# Reading a nanobody interface with dCTP deaminase

The target, dCTP deaminase from Candidatus Verstraetearchaeota: MIDYVEKGLLKIEPFALDSISPSGYDLRSAISVDIKPKSAILIHTVETVELSPYICGQIFIRSSFAREGVFGSFAFVDPGFKGQLTLSISNFGDGTIRINAGEKVAQIVFMRLINPSVRPYEGKYQNSSGVVKSRRSF

The starting nanobody: QVQLVETGGGLVQPGGSLKLSCAASGSTSNILIRGWYRQAPGKQRELVATMFRGGTIISEDSVKGRFTISRDNAKNTVYLQMNSLKPEDTAVYYCNALLLGERLEVYWGQGTQVTVSS

Co-folded model of the target and the binder:
Amino acid sequence: MIDYVEKGLLKIEPFALDSISPSGYDLRSAISVDIKPKSAILIHTVETVELSPYICGQIFIRSSFAREGVFGSFAFVDPGFKGQLTLSISNFGDGTIRINAGEKVAQIVFMRLINPSVRPYEGKYQNSSGVVKSRRSF
Amino acid sequence: QVQLVETGGGLVQPGGSLKLSCAASGSTSNILIRGWYRQAPGKQRELVATMFRGGTIISEDSVKGRFTISRDNAKNTVYLQMNSLKPEDTAVYYCNALLLGERLEVYWGQGTQVTVSS
């Protein structure tokens, strides 16, 4: 991902060196939440991402949360998307799970397309800021 | 492993200028990214400017046009030229570096105080 930022294919703001991992970038929760067993909640990332038509992103829950029975239902991050990411976090464990503001919760892994997208993202969630709820039927 | 030492902080009047230096020593050939961050009292540490090994620069919008990151590779030193300083720029300024050794590691300097006051 360092190469993508250097080539202008990817922008992450704010950019944190300690979020760079071997395969991706660690995303932080902007808000503090408690997630009861068998429930889901929406959070948003501190980071805004901006993807060129040449790359896409896939989000993975961090293994520490996965080991606690936390599951992330994450949409694919399409080429051309710009915004904060809204993350749906579900707790299938037996106890309440706390996520603190500023805590690394997920990792995004960026991938180069073989051919650039001819139809970059122009959807309903472009330029998302904060938690953006479903816009289906609106 | 690297050590980073910041110099050049101090007290300056609004509208003034300072140049910070960050000298790196140790295994500097594996440095991928160097940067400047700042932390004002009661605030979180924030990016000021960062420079990739290939020369690409990322700067915070609030400092664009006023602050310039530069380097001297022969001296293993990164600079932050700060012009048109404002009271809001008052903070401890830290340099850092991302290294690719046996693993990716981030190193931080101890920080240098910059105070902008009448």

The site spans the target's helical Ile2 to Lys7 and the stretch from Glu13 to Pro22. All structures and effects here come from a prediction model and may not reflect real binding.

Numbering is sequential along each chain, with no antibody scheme. Every substitution is in the nanobody, and target residues are marked as such. Each mutant is compared with the parent, the best design so far.

## CDR2 and CDR3

Problem: Gly54 hydrogen-bonds through its backbone to target Glu6, Asn96 and Ala97 graze target Leu17, and Val106 rests on target Leu17 and Asp18. What follows from Gly54 to Arg, Asn96 to Gly, Ala97 to Met and Val106 to Thr?

Solution: Predicted binding is improved, and this becomes the parent. Arg54 keeps the backbone bond and adds a salt bridge to target Asp3, while Tyr37 and Trp108 settle against target Leu17. Arginine suits this acidic helix, but no substitution can be credited alone.

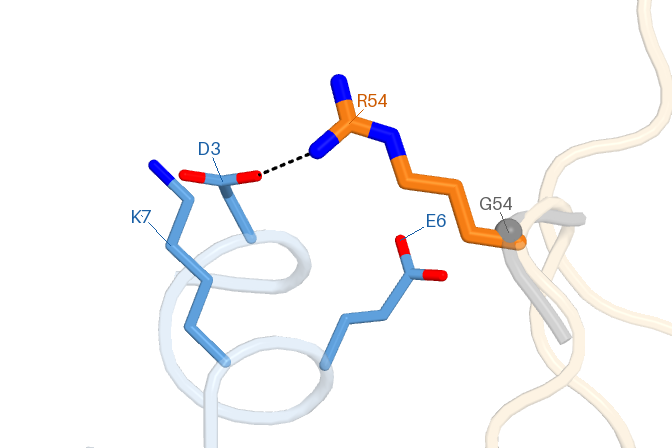
Gly54 to Arg beside target Asp3, Glu6 and Lys7, with the old side chain gray, the new orange and the target blue. Each close-up shows one of several predicted models, with close polar atoms joined by dashes; a bond that most other predictions lack is treated as absent in the text.

Problem: Phe52 lies against target Ile2, Val5, Glu6 and Phe15; Leu32 and Gly96 skim target Ile2 and Leu17, respectively. What about Leu32 to Val, Phe52 to Gln and Gly96 to Arg?

Solution: Predicted affinity is much lower, with no reliable placement. Polar glutamine probably replaces the ring poorly in this greasy patch.

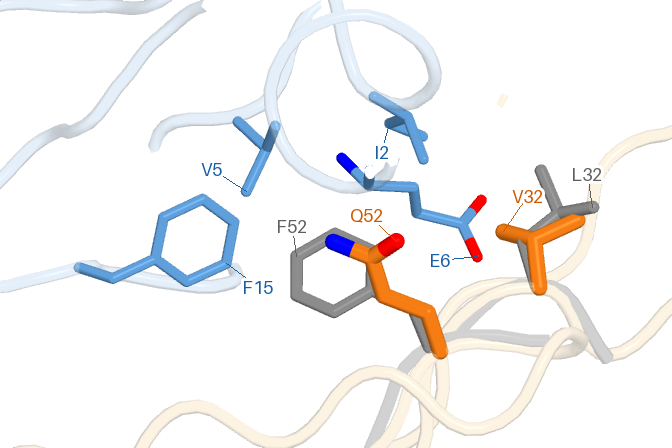
Phe52 to Gln and Leu32 to Val, overlaid on the parent's pose, with target Ile2, Val5, Glu6 and Phe15.

Problem: Leu98 contacts target Ile20, and Leu104 brushes target Ile20 to Pro22. Do Leu98 to Arg and Leu104 to Glu matter?

Solution: Predicted binding is essentially unchanged, so the parent stays. Arg98 retains the contact and hydrogen-bonds to the backbone of target Ile20; Glu104 remains peripheral.

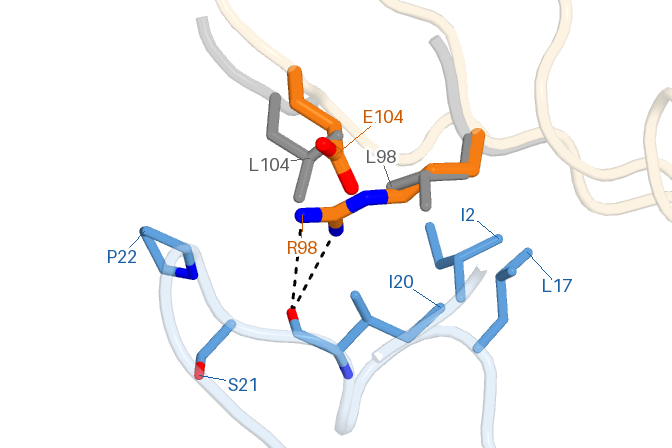
Leu98 to Arg and Leu104 to Glu near target Ile2, Leu17 and Ile20 to Pro22.

Problem: Arg54 engages target Asp3 and Glu6, while Leu32 and Leu104 make glancing contacts. How do Leu32 to Ile, Arg54 to Pro and Leu104 to Met fare?

Solution: The mutant is a far poorer predicted binder, without a dependable pose. Proline lacks a backbone NH and may distort the CDR2 turn.

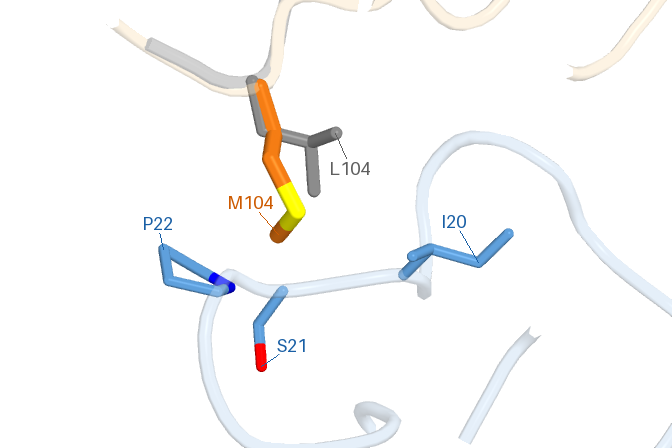
Leu104 to Met, overlaid on the parent's pose, near target Ile20 to Pro22.

Problem: Arg34 has no consistent target contact, and Leu104 only a faint one. What do Arg34 to Met and Leu104 to Glu do?

Solution: They leave predicted binding about the same and are not kept. Neither gains a contact, suggesting that both positions are marginal.

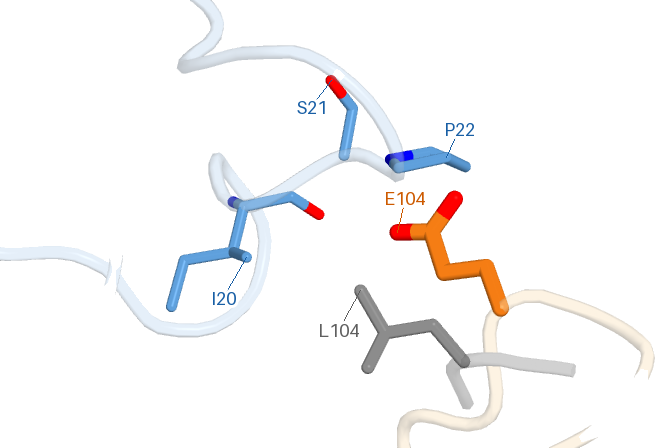
Leu104 to Glu beside target Ile20 to Pro22.

Problem: Phe52, Arg54 and, lightly, Gly55 meet the target helix; Leu98 meets target Ile20. What happens with Phe52 to Leu, Arg54 to Lys, Gly55 to Phe and Leu98 to Arg?

Solution: Predicted binding is sharply reduced, and the placement is uncertain. Arg98 was tolerated earlier, so suspicion falls on CDR2, which loses a ring at 52 and flexibility at 55.

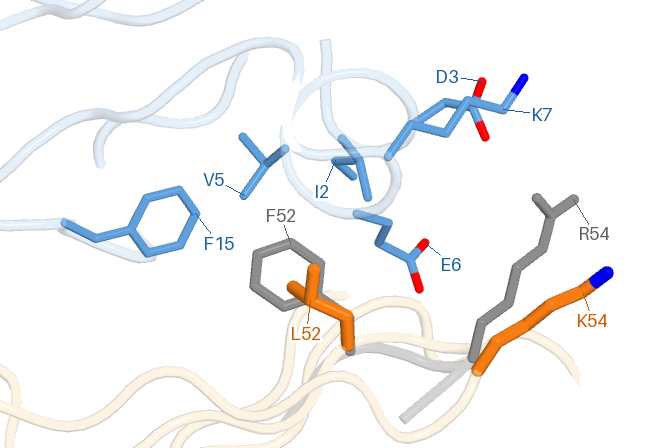
Phe52 to Leu and Arg54 to Lys, overlaid on the parent's pose, with target Ile2, Asp3, Val5 to Lys7 and Phe15.

## CDR1 and CDR3

Problem: Ile33 nestles among target Ile2, Phe15 and Leu17; Leu98 and, faintly, Leu104 reach target Ile20. What comes of Ile33 to Phe, Leu98 to Gly and Leu104 to Thr?

Solution: This mutant is predicted to bind far worse and cannot be placed reliably. A ring may crowd position 33, while glycine removes the side chain at 98.

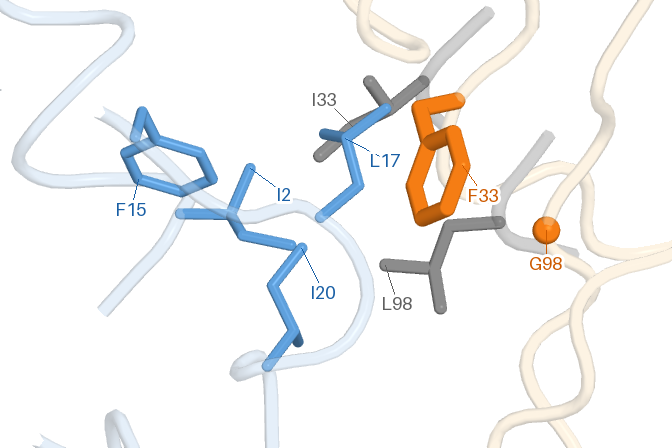
Ile33 to Phe and Leu98 to Gly with target Ile2, Phe15, Leu17 and Ile20.

Problem: With those same contacts at stake, what about Ile33 to Ser and Leu98 to Ile?

Solution: Predicted affinity is far lower, with no trustworthy pose. Small, polar serine would leave the hydrophobic cluster underfilled, though Ile98 may contribute.

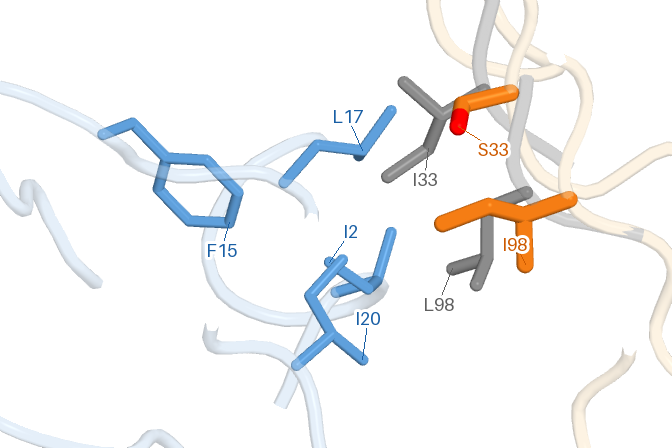
Ile33 to Ser and Leu98 to Ile with target Ile2, Phe15, Leu17 and Ile20.

## Around target Val5 and Phe15

Problem: Thr50 grazes target Phe15, Thr56 hydrogen-bonds to the backbone of target Glu6, and Leu100 has no regular contact. What results from Thr50 to Ile, Thr56 to Leu and Leu100 to Gln?

Solution: The mutant is a better predicted binder and becomes the parent. Ile50 presses against target Phe15, Leu56 trades the hydrogen bond for contact with target Val5, and Tyr37 bonds to the backbone of target Phe15. Gln100 stays clear. Fuller nonpolar coverage plausibly explains the gain.

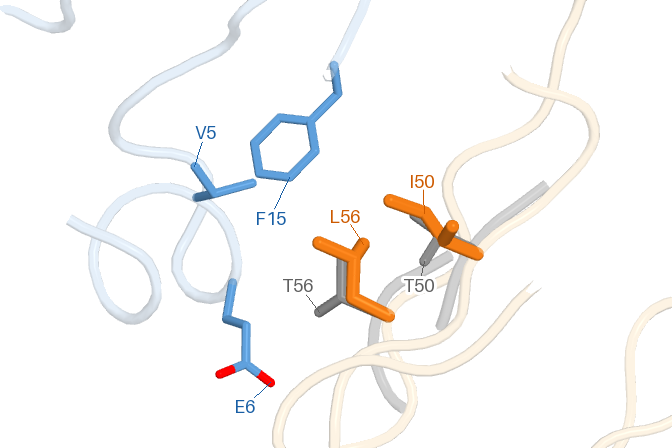
Thr56 to Leu and Thr50 to Ile with target Val5, Glu6 and Phe15.

Problem: Phe52 and Arg54 hold the target helix, Ile58 skims target Val5, and Thr106 touches target Leu17. How do Phe52 to Arg, Arg54 to Tyr, Ile58 to Trp and Thr106 to Lys fare?

Solution: The result is far inferior by the score, and no convincing pose emerges. Charges facing nonpolar surfaces at 52 and 106 are possible culprits.

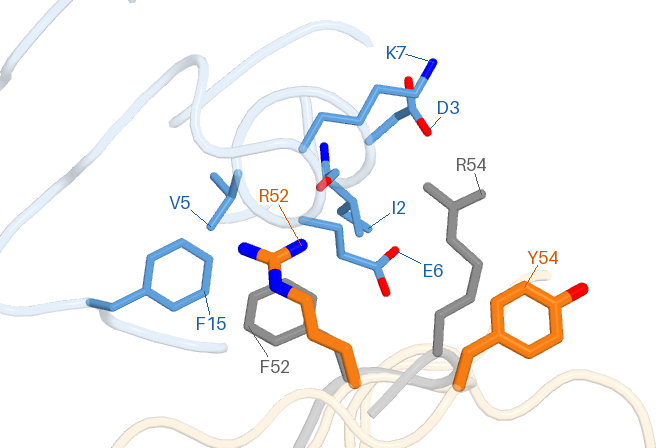
Phe52 to Arg and Arg54 to Tyr, overlaid on the parent's pose, with target Ile2, Asp3, Val5 to Lys7 and Phe15.

## Around target Ile2 and Leu17

Problem: Leu32, Gly96 and Leu104 lightly touch target Ile2, Leu17 and Ile20 to Pro22, respectively. What do Leu32 to Gly, Gly96 to Arg and Leu104 to Ile bring?

Solution: Predicted binding is greatly reduced. Arg96 reaches target Leu17 and forms a salt bridge with target Asp18, but Tyr37 loses its bonds to the target backbone and Ile33 leaves target Phe15. Bulk at 96 may displace these neighbours.

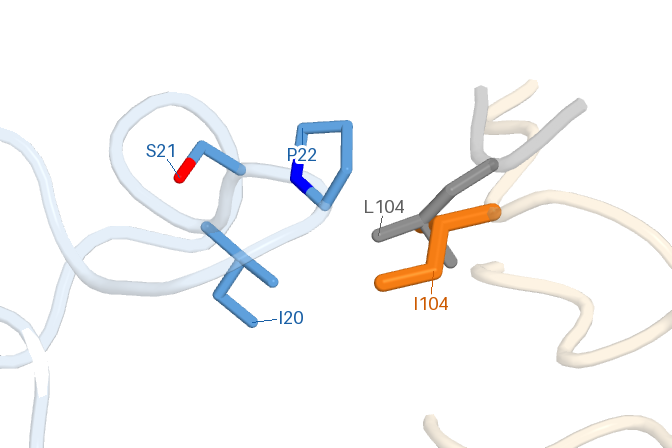
Leu104 to Ile near target Ile20 to Pro22.

Problem: Leu32 and Ile33 meet target Ile2, Arg54 pairs with target Asp3, and Thr106 touches target Leu17. What about Leu32 to Val, Ile33 to Phe, Arg54 to Asp and Thr106 to Phe?

Solution: Predicted affinity is much lower, leaving the pose unresolved. Asp54 would face like charges, and the rings may overcrowd target Leu17.

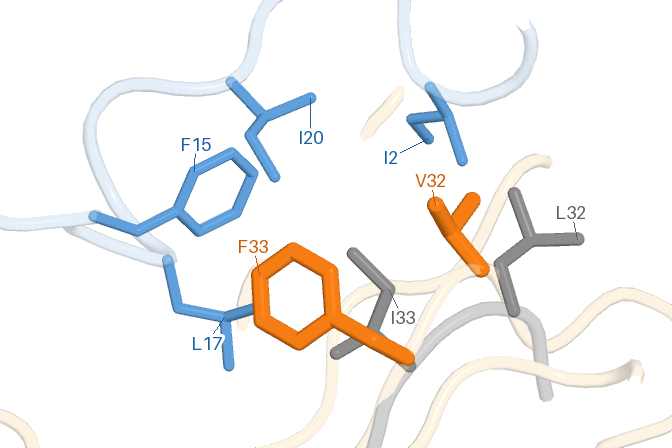
Ile33 to Phe and Leu32 to Val, overlaid on the parent's pose, with target Ile2, Phe15, Leu17 and Ile20.

Problem: Ile33 and Ile50 share target Phe15, Arg53 brushes target Glu6, and Thr106 meets target Leu17. What follows from Ile33 to Trp, Ile50 to Val, Arg53 to Asn and Thr106 to Lys?

Solution: It is a much poorer predicted binder, with no settled placement. Tryptophan may be too large for isoleucine's niche.

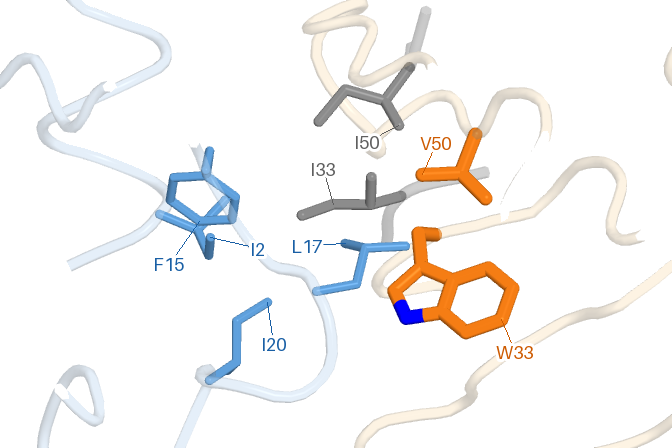
Ile33 to Trp and Ile50 to Val with target Ile2, Phe15, Leu17 and Ile20.

## The flanks of the site

Problem: Arg54 bridges to target Asp3, Leu104 skims target Ile20 to Pro22, and Thr106 contacts target Leu17. What do Arg54 to Gly, Leu104 to Ala and Thr106 to Val change?

Solution: Predicted binding holds about level, and the parent stays. Gly54 keeps the backbone bond to target Glu6, Val106 still meets target Leu17, and Ala104 loses touch. The salt bridge therefore looks dispensable.

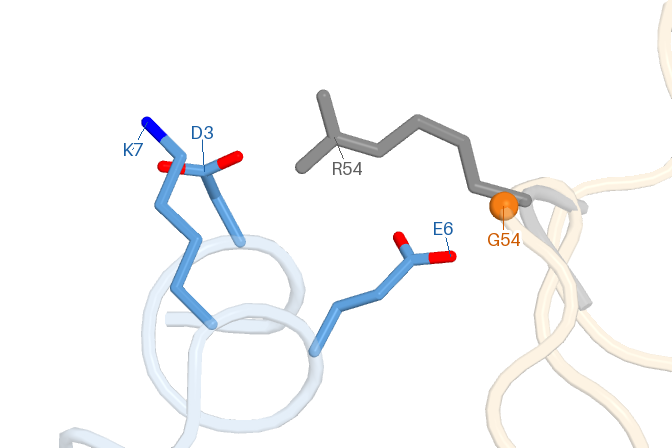
Arg54 to Gly beside target Asp3, Glu6 and Lys7.

Problem: Leu98 still rests on target Ile20, with Leu104 at the margin. How do Leu98 to Arg and Leu104 to Glu fare in this parent?

Solution: The mutant is predicted to bind better and becomes the parent. Arg98 keeps the contact, Glu104 stays peripheral, and Arg53 gains a backbone hydrogen bond to target Glu6. These contacts do not clearly explain why a previously neutral pair now helps.

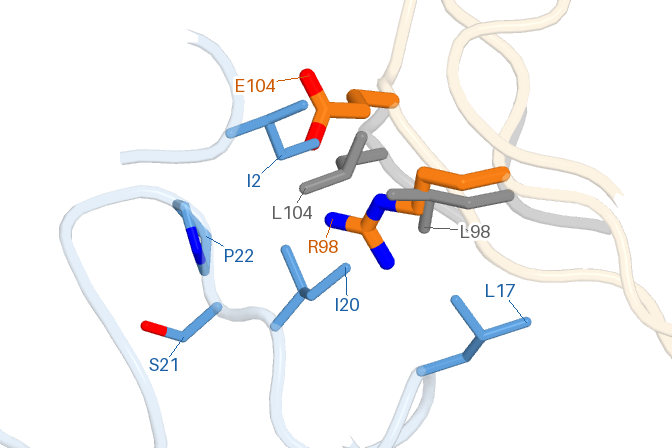
Leu98 to Arg and Leu104 to Glu near target Ile2, Leu17 and Ile20 to Pro22.

## The hydrophobic patch

Problem: Leu32 borders Ile33 at target Ile2, Arg98 meets target Ile20, and Thr106 now hydrogen-bonds to the backbone of target Leu17. What of Leu32 to Phe, Ile33 to Met, Arg98 to Lys and Thr106 to Ser?

Solution: Predicted binding is greatly reduced, and the pose is doubtful. Isoleucine's branched shape may matter, although any of the substitutions could be responsible.

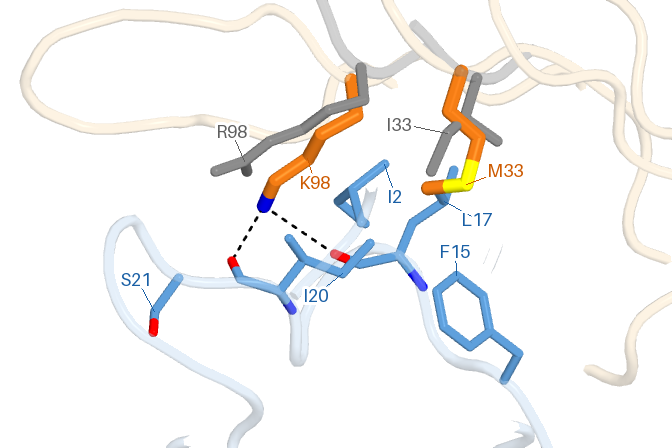
Ile33 to Met and Arg98 to Lys with target Ile2, Phe15, Leu17, Ile20 and Ser21.

Problem: Ile58 grazes target Val5, and Gly96 target Leu17. What happens with Ile58 to Leu and Gly96 to Ile?

Solution: Predicted affinity is far lower. Leu58 reaches target Phe15 and Ile96 target Leu17, but Ile33 loses the former, and Trp108's contact and Thr106's hydrogen bond with the latter disappear. Again, bulk at 96 seems to unseat its neighbours.

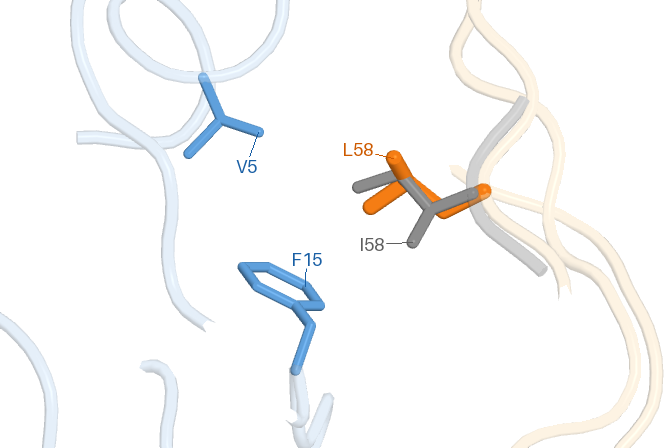
Ile58 to Leu with target Val5 and Phe15.

## What the target wants

The best design carries Ile50, Arg54, Leu56, Gly96, Met97, Arg98, Gln100, Glu104 and Thr106: QVQLVETGGGLVQPGGSLKLSCAASGSTSNILIRGWYRQAPGKQRELVAIMFRRGLIISEDSVKGRFTISRDNAKNTVYLQMNSLKPEDTAVYYCGMRLQGEREETYWGQGTQVTVSS

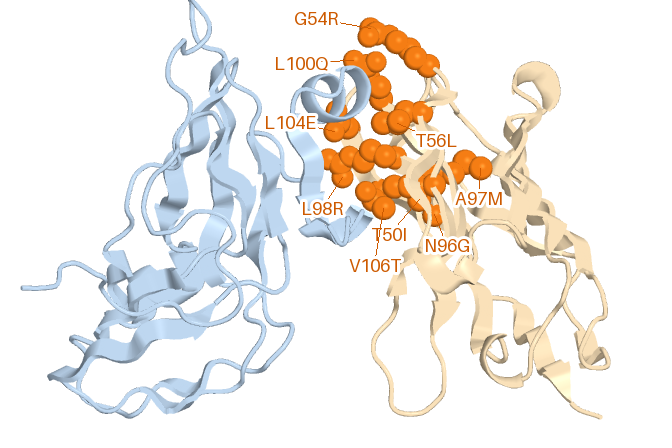
The final complex, target pale blue and binder pale orange, with side chains that differ from the start as orange spheres.

It is predicted to bind far better than the start, with moderate confidence in the interface. Its Asp61 lies near target Glu13, a possible repulsion.

The predictions favor nonpolar coverage of target Ile2, Val5, Phe15 and Leu17: branched Ile33, aromatic Phe52, and aliphatic Ile50 and Leu56. Framework Tyr37 bonds to the target backbone, and Trp108 meets target Leu17 and Asp18. They also favor glycine at 96, threonine or valine at 106, and a backbone bond from 54 to target Glu6, which arginine and glycine both provide. Arg98 suits the edge at target Ile20, and 104 is permissive.

They disfavor replacing Leu32, Ile33 or Phe52, adding bulk at 96, or placing proline or an acid at 54, although each was tested only alongside other substitutions.